A long, mostly helical protein surface that mixes greasy side chains with charged ones poses a chemical problem: a partner must cover the nonpolar parts without stranding a charge away from water. The target here was a DUF5082 domain-containing protein from Bacillota, and its partner a 93-residue minibinder. All structures and effects came from comparing computed models, and none was measured.

Target sequence: MSKSELIAQINKIHAIVNTSREKLKKLLAAKSKVDTIEIALKYIPENAESIKDSYDLYGAPYDVMATDEKQVITQANTDFKKVRETVSNELEQAIKQENTIISSNSYLLESLQKQLS

Starting binder: DKEDALKFIKSHKRSTAEGIKKKIKKFKKFIEKVIEYVFDDDDDDDDDDEKSNTYKKNLKNPKKLLKDISDLVEDYLNDDDDDDFFYDDYKKR

Folding the sequences together gives this model.
Amino acid sequence: MSKSELIAQINKIHAIVNTSREKLKKLLAAKSKVDTIEIALKYIPENAESIKDSYDLYGAPYDVMATDEKQVITQANTDFKKVRETVSNELEQAIKQENTIISSNSYLLESLQKQLS
Amino acid sequence: DKEDALKFIKSHKRSTAEGIKKKIKKFKKFIEKVIEYVFDDDDDDDDDDEKSNTYKKNLKNPKKLLKDISDLVEDYLNDDDDDDFFYDDYKKR
């Protein structure tokens, strides 16, 4: 391979590594934001007790409301945790792929630079 | 008063559902941003390049989970309708 061809390939690999590093920065920022998304939806037990006393609700409709709210919030929080985990894992896989691209091209770059000298 | 209590219960369920829907929208918007990072490029504008579509396919699972939460919320709200609130006679007072 001529010196001219080596220089051209070295420049191409620099561009590949630079592109992967920029994508990696964006992926890391996205993962950080995903991992800090607040999951917990409050159900309001103090409001439930106050409402029960204020409206004199001693029947099934109030008990059903409290039970249904707890169930839907618990299930939604569980599912949001699954969403957060799924997105975080996919971002982690993308991060690993970009690191592999950077690492393998950095080794190739080092080899080509030795050929040039 | 039963009627006032039932109105409050219905309003409270809607407030809870709106809180969950807001969080669904937040997650959906963020997933769309992640997809933009993965599909930022141009090198795979053909359909024979299924490897780059792997990222797109993998990010579809979170959208399906968000749809499942939306369906959970709609079921919760539909139980709140006239005929679904557990026992209809309470609502007719």

The binder began with its first two helices lying along the target. Each new design was made from, and compared with, the best so far, called the working design. Replacements always refer to binder residues.

The first design combined His12→Arg and Phe30→Ile, both in the first helix, and was predicted to raise affinity. His12 had hydrogen-bonded to target Glu69; the longer, positively charged arginine formed a salt bridge with it and lay against target Met65. Position 30 shifted from target Lys33 and Val34 to Ile37. Either replacement could have supplied the gain, and both were carried forward.

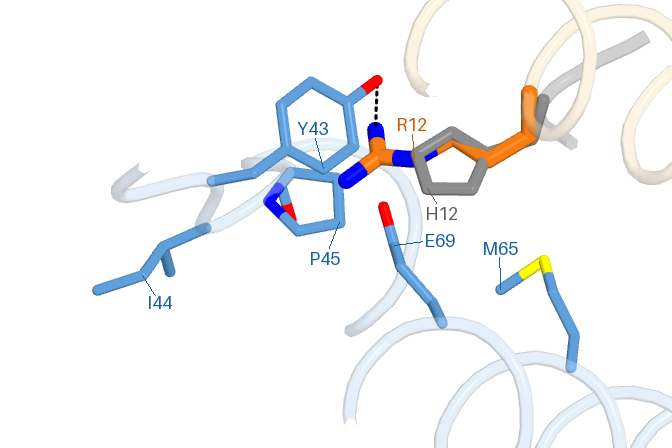
His12→Arg beside target Met65 and Glu69, with the old side chain gray, the new one orange and target residues blue. The close-ups each come from a single predicted structure, whose polar contacts are dashed; the text counts only contacts that most of the models share.

The binder bearing Ala5→His, Arg12→Ile and Tyr55→Thr fell far short of the working design in the prediction. No reliable bound arrangement emerged, so there were no new contacts to read. Isoleucine could not have kept the salt bridge to target Glu69, but Ala5 had lacked a steady contact and Tyr55 had only grazed the target, and the loss could not be assigned to any one change.

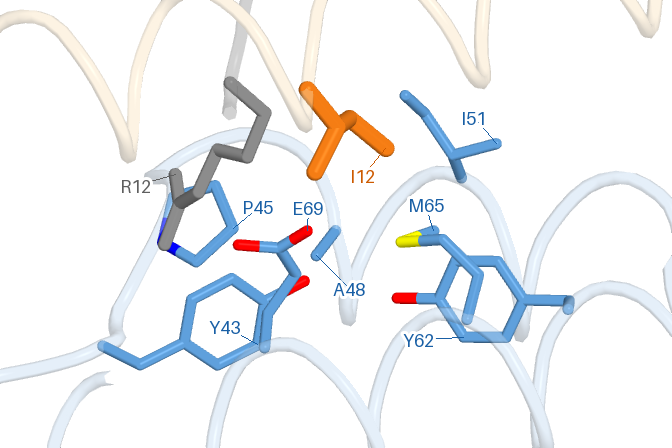
Arg12→Ile, with target residues including Ile51, Met65 and Glu69.

Introducing Asp41→His and Thr54→Arg left predicted binding steady. Neither position, one in a loop and one in the second helix, held a stable contact before or after, which probably explained why changing their charges mattered little.

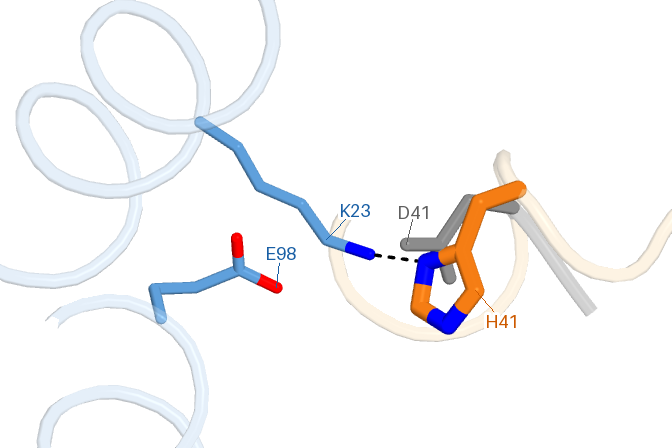
Asp41→His, with target Lys23 and Glu98.

The complex with Tyr90→Phe was likely no different in strength from that of the working design. The replacement removed a hydroxyl from a loop residue that had no lasting hold on the target in either form.

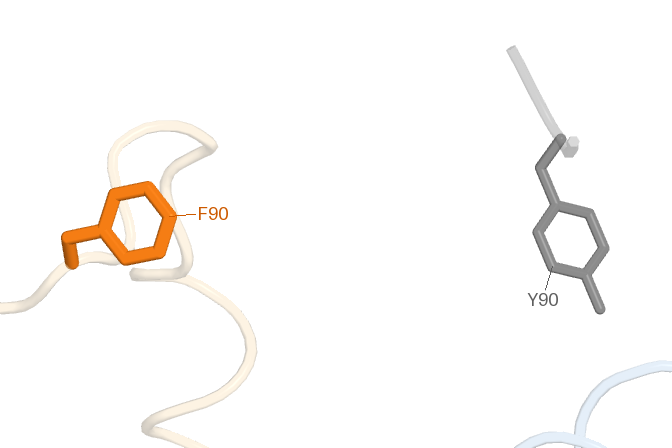
Tyr90→Phe, with the old binder laid onto the new pose and no target residue near enough to draw.

With Arg12→Asn, Val34→Ile and Tyr55→Lys, modelled binding deteriorated sharply, and the binder could not be placed with confidence. Asparagine lacked the charge and reach of arginine for target Glu69, while isoleucine added bulk where Val34 had met target Leu91. Both designs that altered positions 12 and 55 together had now fared badly, without revealing which position mattered.

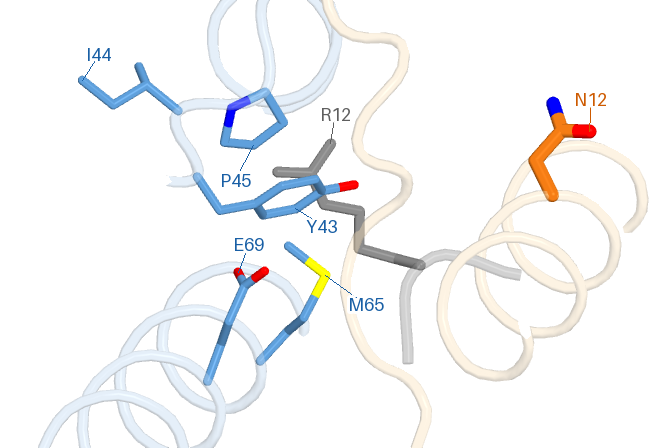
Arg12→Asn near target Met65 and Glu69, with the variant laid onto the earlier design's pose.

Tyr37→Gly and Asp41→Lys made the binder no more or less sticky in the model. Tyr37, in the first helix, had only brushed target Lys26, so its ring apparently contributed little. Position 41 again found no steady partner.

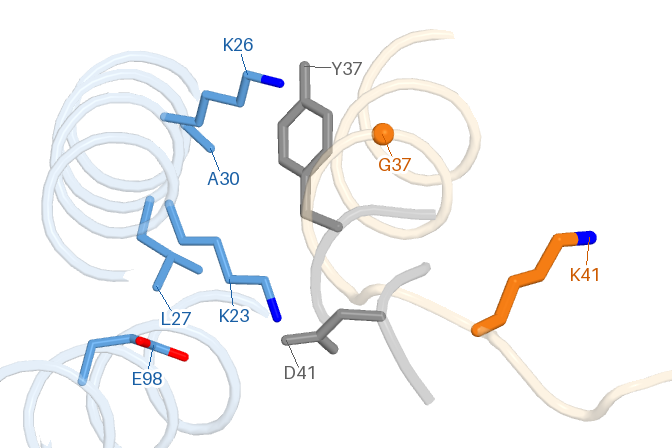
Tyr37→Gly and Asp41→Lys, with target residues including Lys23, Lys26 and Glu98.

According to the model, Asp41→Thr and Leu72→Gln probably did not alter affinity. Leu72, in the second helix, had rested on target Val72 and Gln75, and glutamine kept only the latter. A polar neighbor may have made this spot tolerant of a polar side chain. Thr41 made no stable contact.

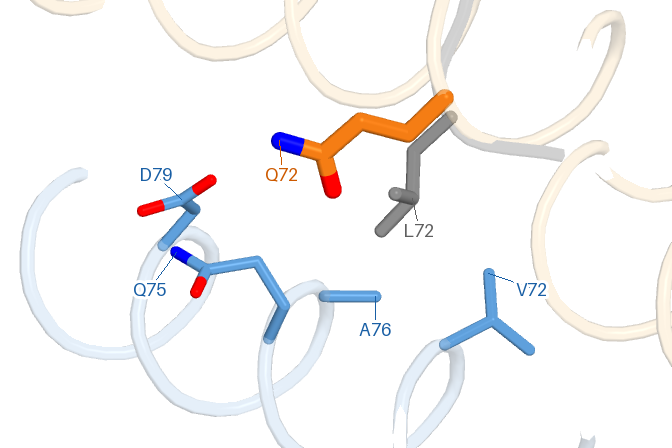
Leu72→Gln, with target Val72, Gln75, Ala76 and Asp79.

The binder carrying Asp1→Ser, Thr54→Arg and Ile69→Leu was predicted to outperform the working design. Positions 1 and 54 had no steady contacts in either version. In the second helix, Ile69 had lain against target Asp79 and Phe80, whereas leucine, which branches farther from the backbone, lay against Ala76 and Phe80. Trading a charged neighbor for a nonpolar one was a plausible source of the gain, although it was not tested alone. All three replacements entered the working design.

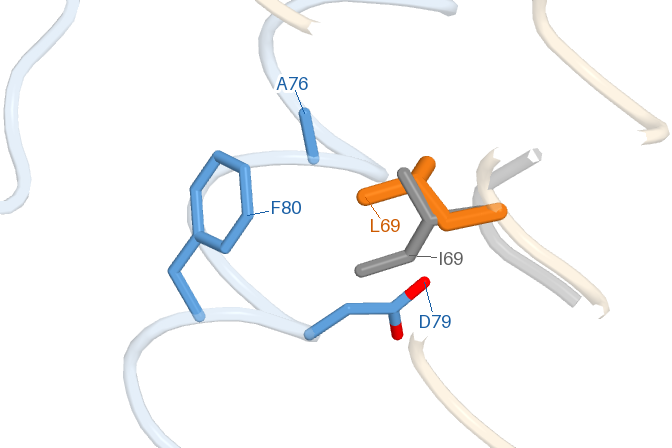
Ile69→Leu, with target Ala76, Asp79 and Phe80.

When Ile9→Trp, Arg12→Met and Phe85→Leu were introduced, computed binding held level. Tryptophan covered target Met65 as isoleucine had. Methionine gave up arginine's salt bridge to target Glu69 and its hydrogen bond to the backbone of Ile44, and Leu85 lost the old ring's contacts with target Pro61 and Val64. Meanwhile, binder Tyr76 gained a hydrogen bond to Glu69, perhaps compensating. The salt bridge was therefore dispensable in this setting, and its loss alone was an insufficient explanation for the earlier setbacks.

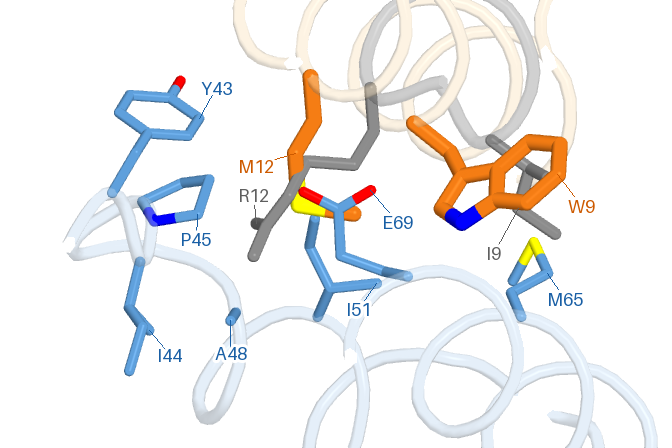
Arg12→Met and Ile9→Trp, with target residues including Ile44, Met65 and Glu69.

The complex containing Ile31→Tyr and Tyr76→Glu was likely far looser than that of the working design. Tyr76, in the second helix, had spread across target Asp68, Glu69 and Val72; glutamate barely reached Val72. Removing a broad ring and bringing a negative charge toward acidic residues offered a reasonable explanation. Tyr31 still met target Val87, but its bulk may also have contributed, since nearby binder Phe27 and Ile30 lost contacts.

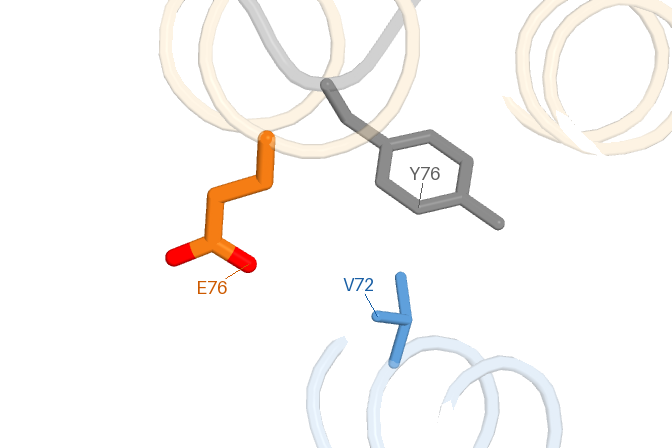
Tyr76→Glu and target Val72, with the old binder laid onto the new pose.

Under Lys23→Met, Phe27→Tyr and Leu65→Val, predicted binding stayed about the same. Lys23, in the first helix, had hydrogen-bonded to the backbone of target loop residues Glu38, Ile39 and Ala40 while resting on Leu41 and Phe80. Methionine retained only Phe80. Tyr27 kept the old ring's contacts with target Ile37, Phe80, Val83 and Arg84 but lost Ile39, and Val65 stayed on target Val83 while exchanging Lys82 for Asp79. The backbone hydrogen bonds seemed to be worth little overall, unless another change had offset their loss.

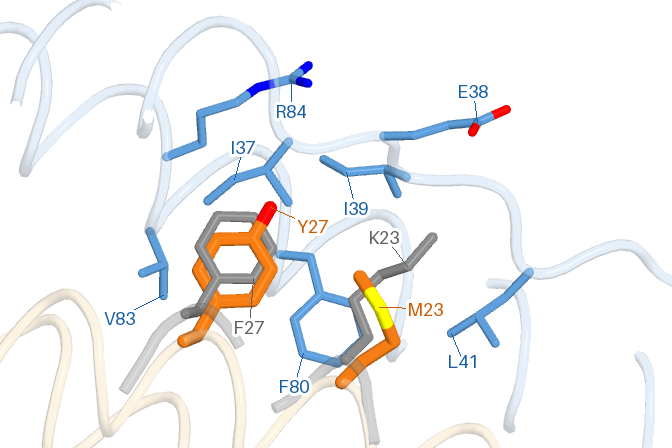
Phe27→Tyr and Lys23→Met, with target residues including Ile37, Leu41, Phe80 and Val83.

Ile20→Leu and Leu59→Lys rendered the modelled binder less sticky. Ile20, in the first helix, had fitted among target Leu41, Val72, Ala76 and Phe80; leucine, though the same size, missed Ala76 and Phe80. In the second helix, Lys59 gave up leucine's packing on target Val87 and Glu90. Both replacements thinned nonpolar contact, and either could have been responsible.

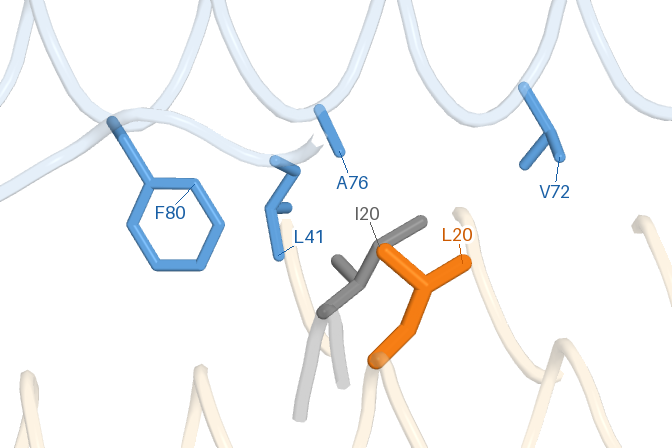
Ile20→Leu, with target Leu41, Val72, Ala76 and Phe80.

The model suggested that Ile20→Phe, Ile31→Val and Val38→Ala greatly lowered affinity. The phenylalanine ring left isoleucine's site for target Tyr43, Val72 and Ile73. Val31 moved from target Val87 to Val83, and Ala38 lacked the backbone hydrogen bond that Val38 had made to target Lys23. Both substitutes at position 20 had thus lost Ala76 and Phe80, hinting that the site preferred isoleucine's shape, though neither was tried alone.

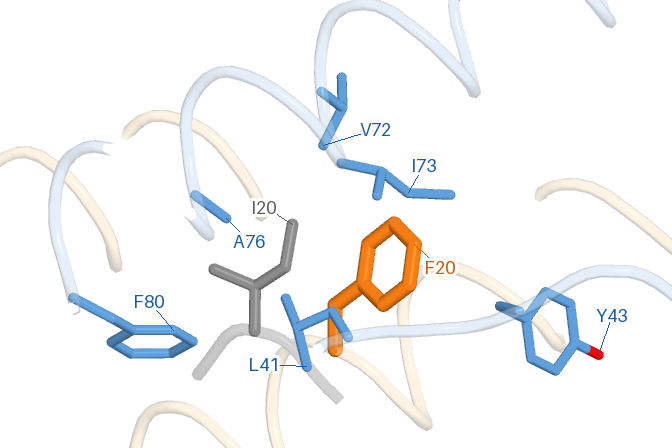
Ile20→Phe, with target residues including Tyr43, Ile73, Ala76 and Phe80.

The binder with Lys23→Ile surpassed the working design in the prediction. Isoleucine could not make lysine's hydrogen bonds to the target loop, and binder Thr16 also lost one to target Glu69, yet the packing on target Leu41 and Phe80 remained. Presumably a compact nonpolar side chain covered these residues without the cost of partly burying a charge. The earlier methionine, also uncharged, had missed Leu41, which might explain why that design gained nothing. Ile23 was carried forward.

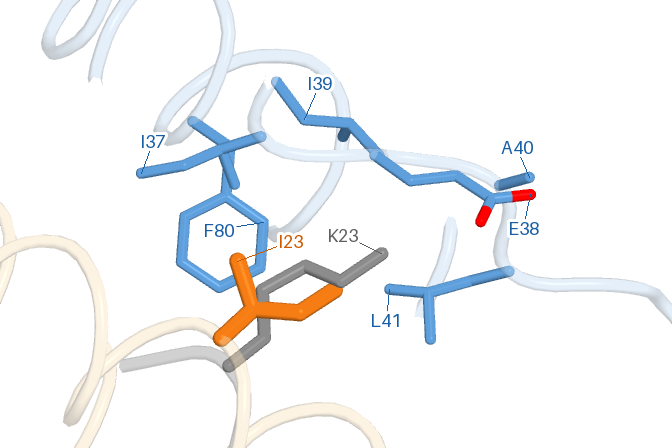
Lys23→Ile, with target Glu38, Ile39, Ala40, Leu41 and Phe80.

On introducing Ile9→Phe and Tyr87→Gln, expected binding was unchanged. Phenylalanine met target Leu57 and Met65 just as isoleucine had; as with tryptophan, a ring at position 9 brought no evident advantage. Loop residue 87 lost only a glancing contact with target Asp56.

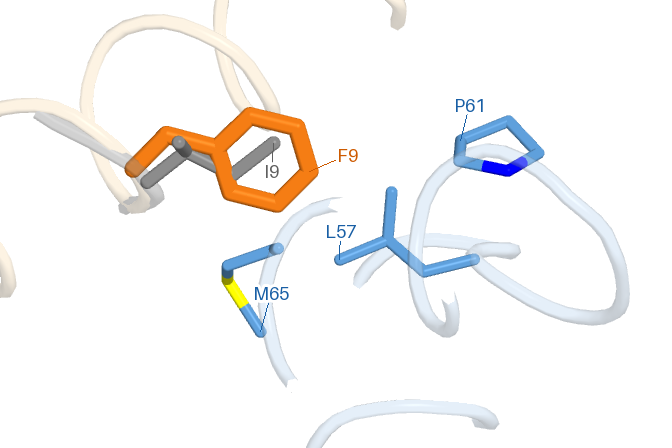
Ile9→Phe, with target Leu57, Pro61 and Met65.

The complex with Asp41→His and Asp89→Gln was likely about as tight as that of the working design. Neither loop position engaged the target steadily, before or after. Binder Tyr87 gained hydrogen bonds to target Asp56, while binder Phe85 and Phe86 lost packing, with no net effect apparent.

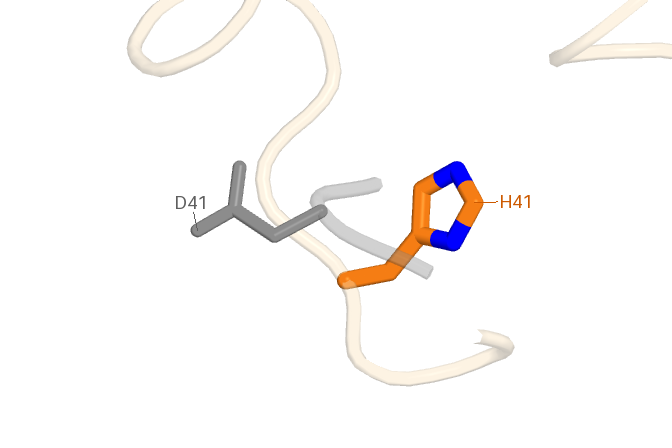
Asp41→His, with the old binder laid onto the new pose and no target residue within drawing range.

With Phe8→Tyr and Lys33→Val, both in the first helix, modelled binding held steady. Tyrosine occupied the same nonpolar patch as phenylalanine, against target Ile51, Tyr55, Leu57 and Met65, so the added hydroxyl appeared to be tolerated. Position 33 had no consistent contact with either side chain.

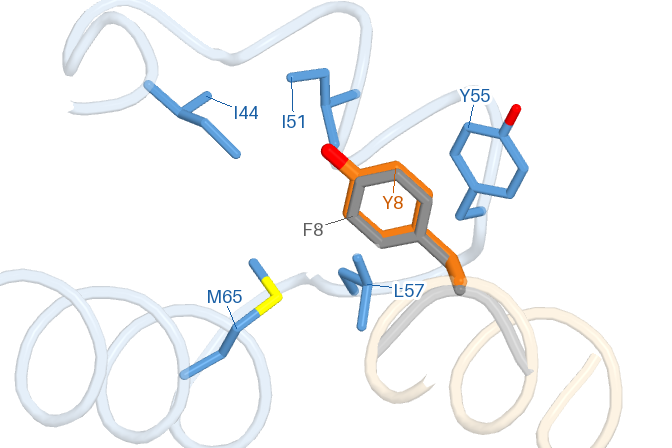
Phe8→Tyr, with target Ile44, Ile51, Tyr55, Leu57 and Met65.

The best design overall was therefore the one completed by Lys23→Ile, which also carried Asp1→Ser, His12→Arg, Phe30→Ile, Thr54→Arg and Ile69→Leu. It was predicted to bind far better than the starting binder, with a confidently modelled interface.

Best design: SKEDALKFIKSRKRSTAEGIKKIIKKFKKIIEKVIEYVFDDDDDDDDDDEKSNRYKKNLKNPKKLLKDLSDLVEDYLNDDDDDDFFYDDYKKR

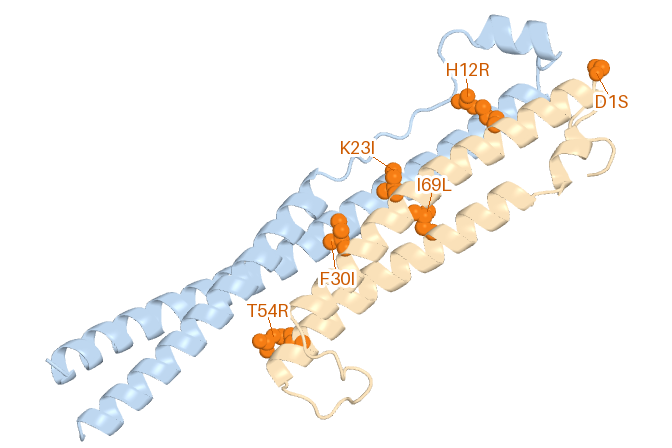
The whole final complex, with the target pale blue, the binder pale orange and side chains that differ from the start as orange spheres.

The predictions favored, above all, well-fitted nonpolar side chains around target Phe80. Binder Ile20, Ile23, Ile24, Phe27, Leu66 and Leu69 enclosed that ring and reached its neighbors Leu41, Ala76 and Val83. Shape appeared to matter as much as greasiness: the preferred designs had isoleucine at 20 and 23 and leucine at 69, although only the gain at 23 was isolated. Ile30 against target Ile37, and Ile31 and Leu59 against target Val87, extended this surface.

Farther along, the models favored an aromatic residue at binder position 8 and a nonpolar one at 9 for target Leu57 and Met65, and Tyr76 across target Asp68, Glu69 and Val72. Arginine at 12 suited Glu69, though a design with methionine performed comparably. Binder positions 33, 37, 41, 89 and 90 tolerated the changes tried. The changes to avoid, each seen only in combination, were an acid at 76, leucine or phenylalanine at 20, tyrosine or valine at 31, lysine at 59, and replacing Arg12 and Tyr55 together.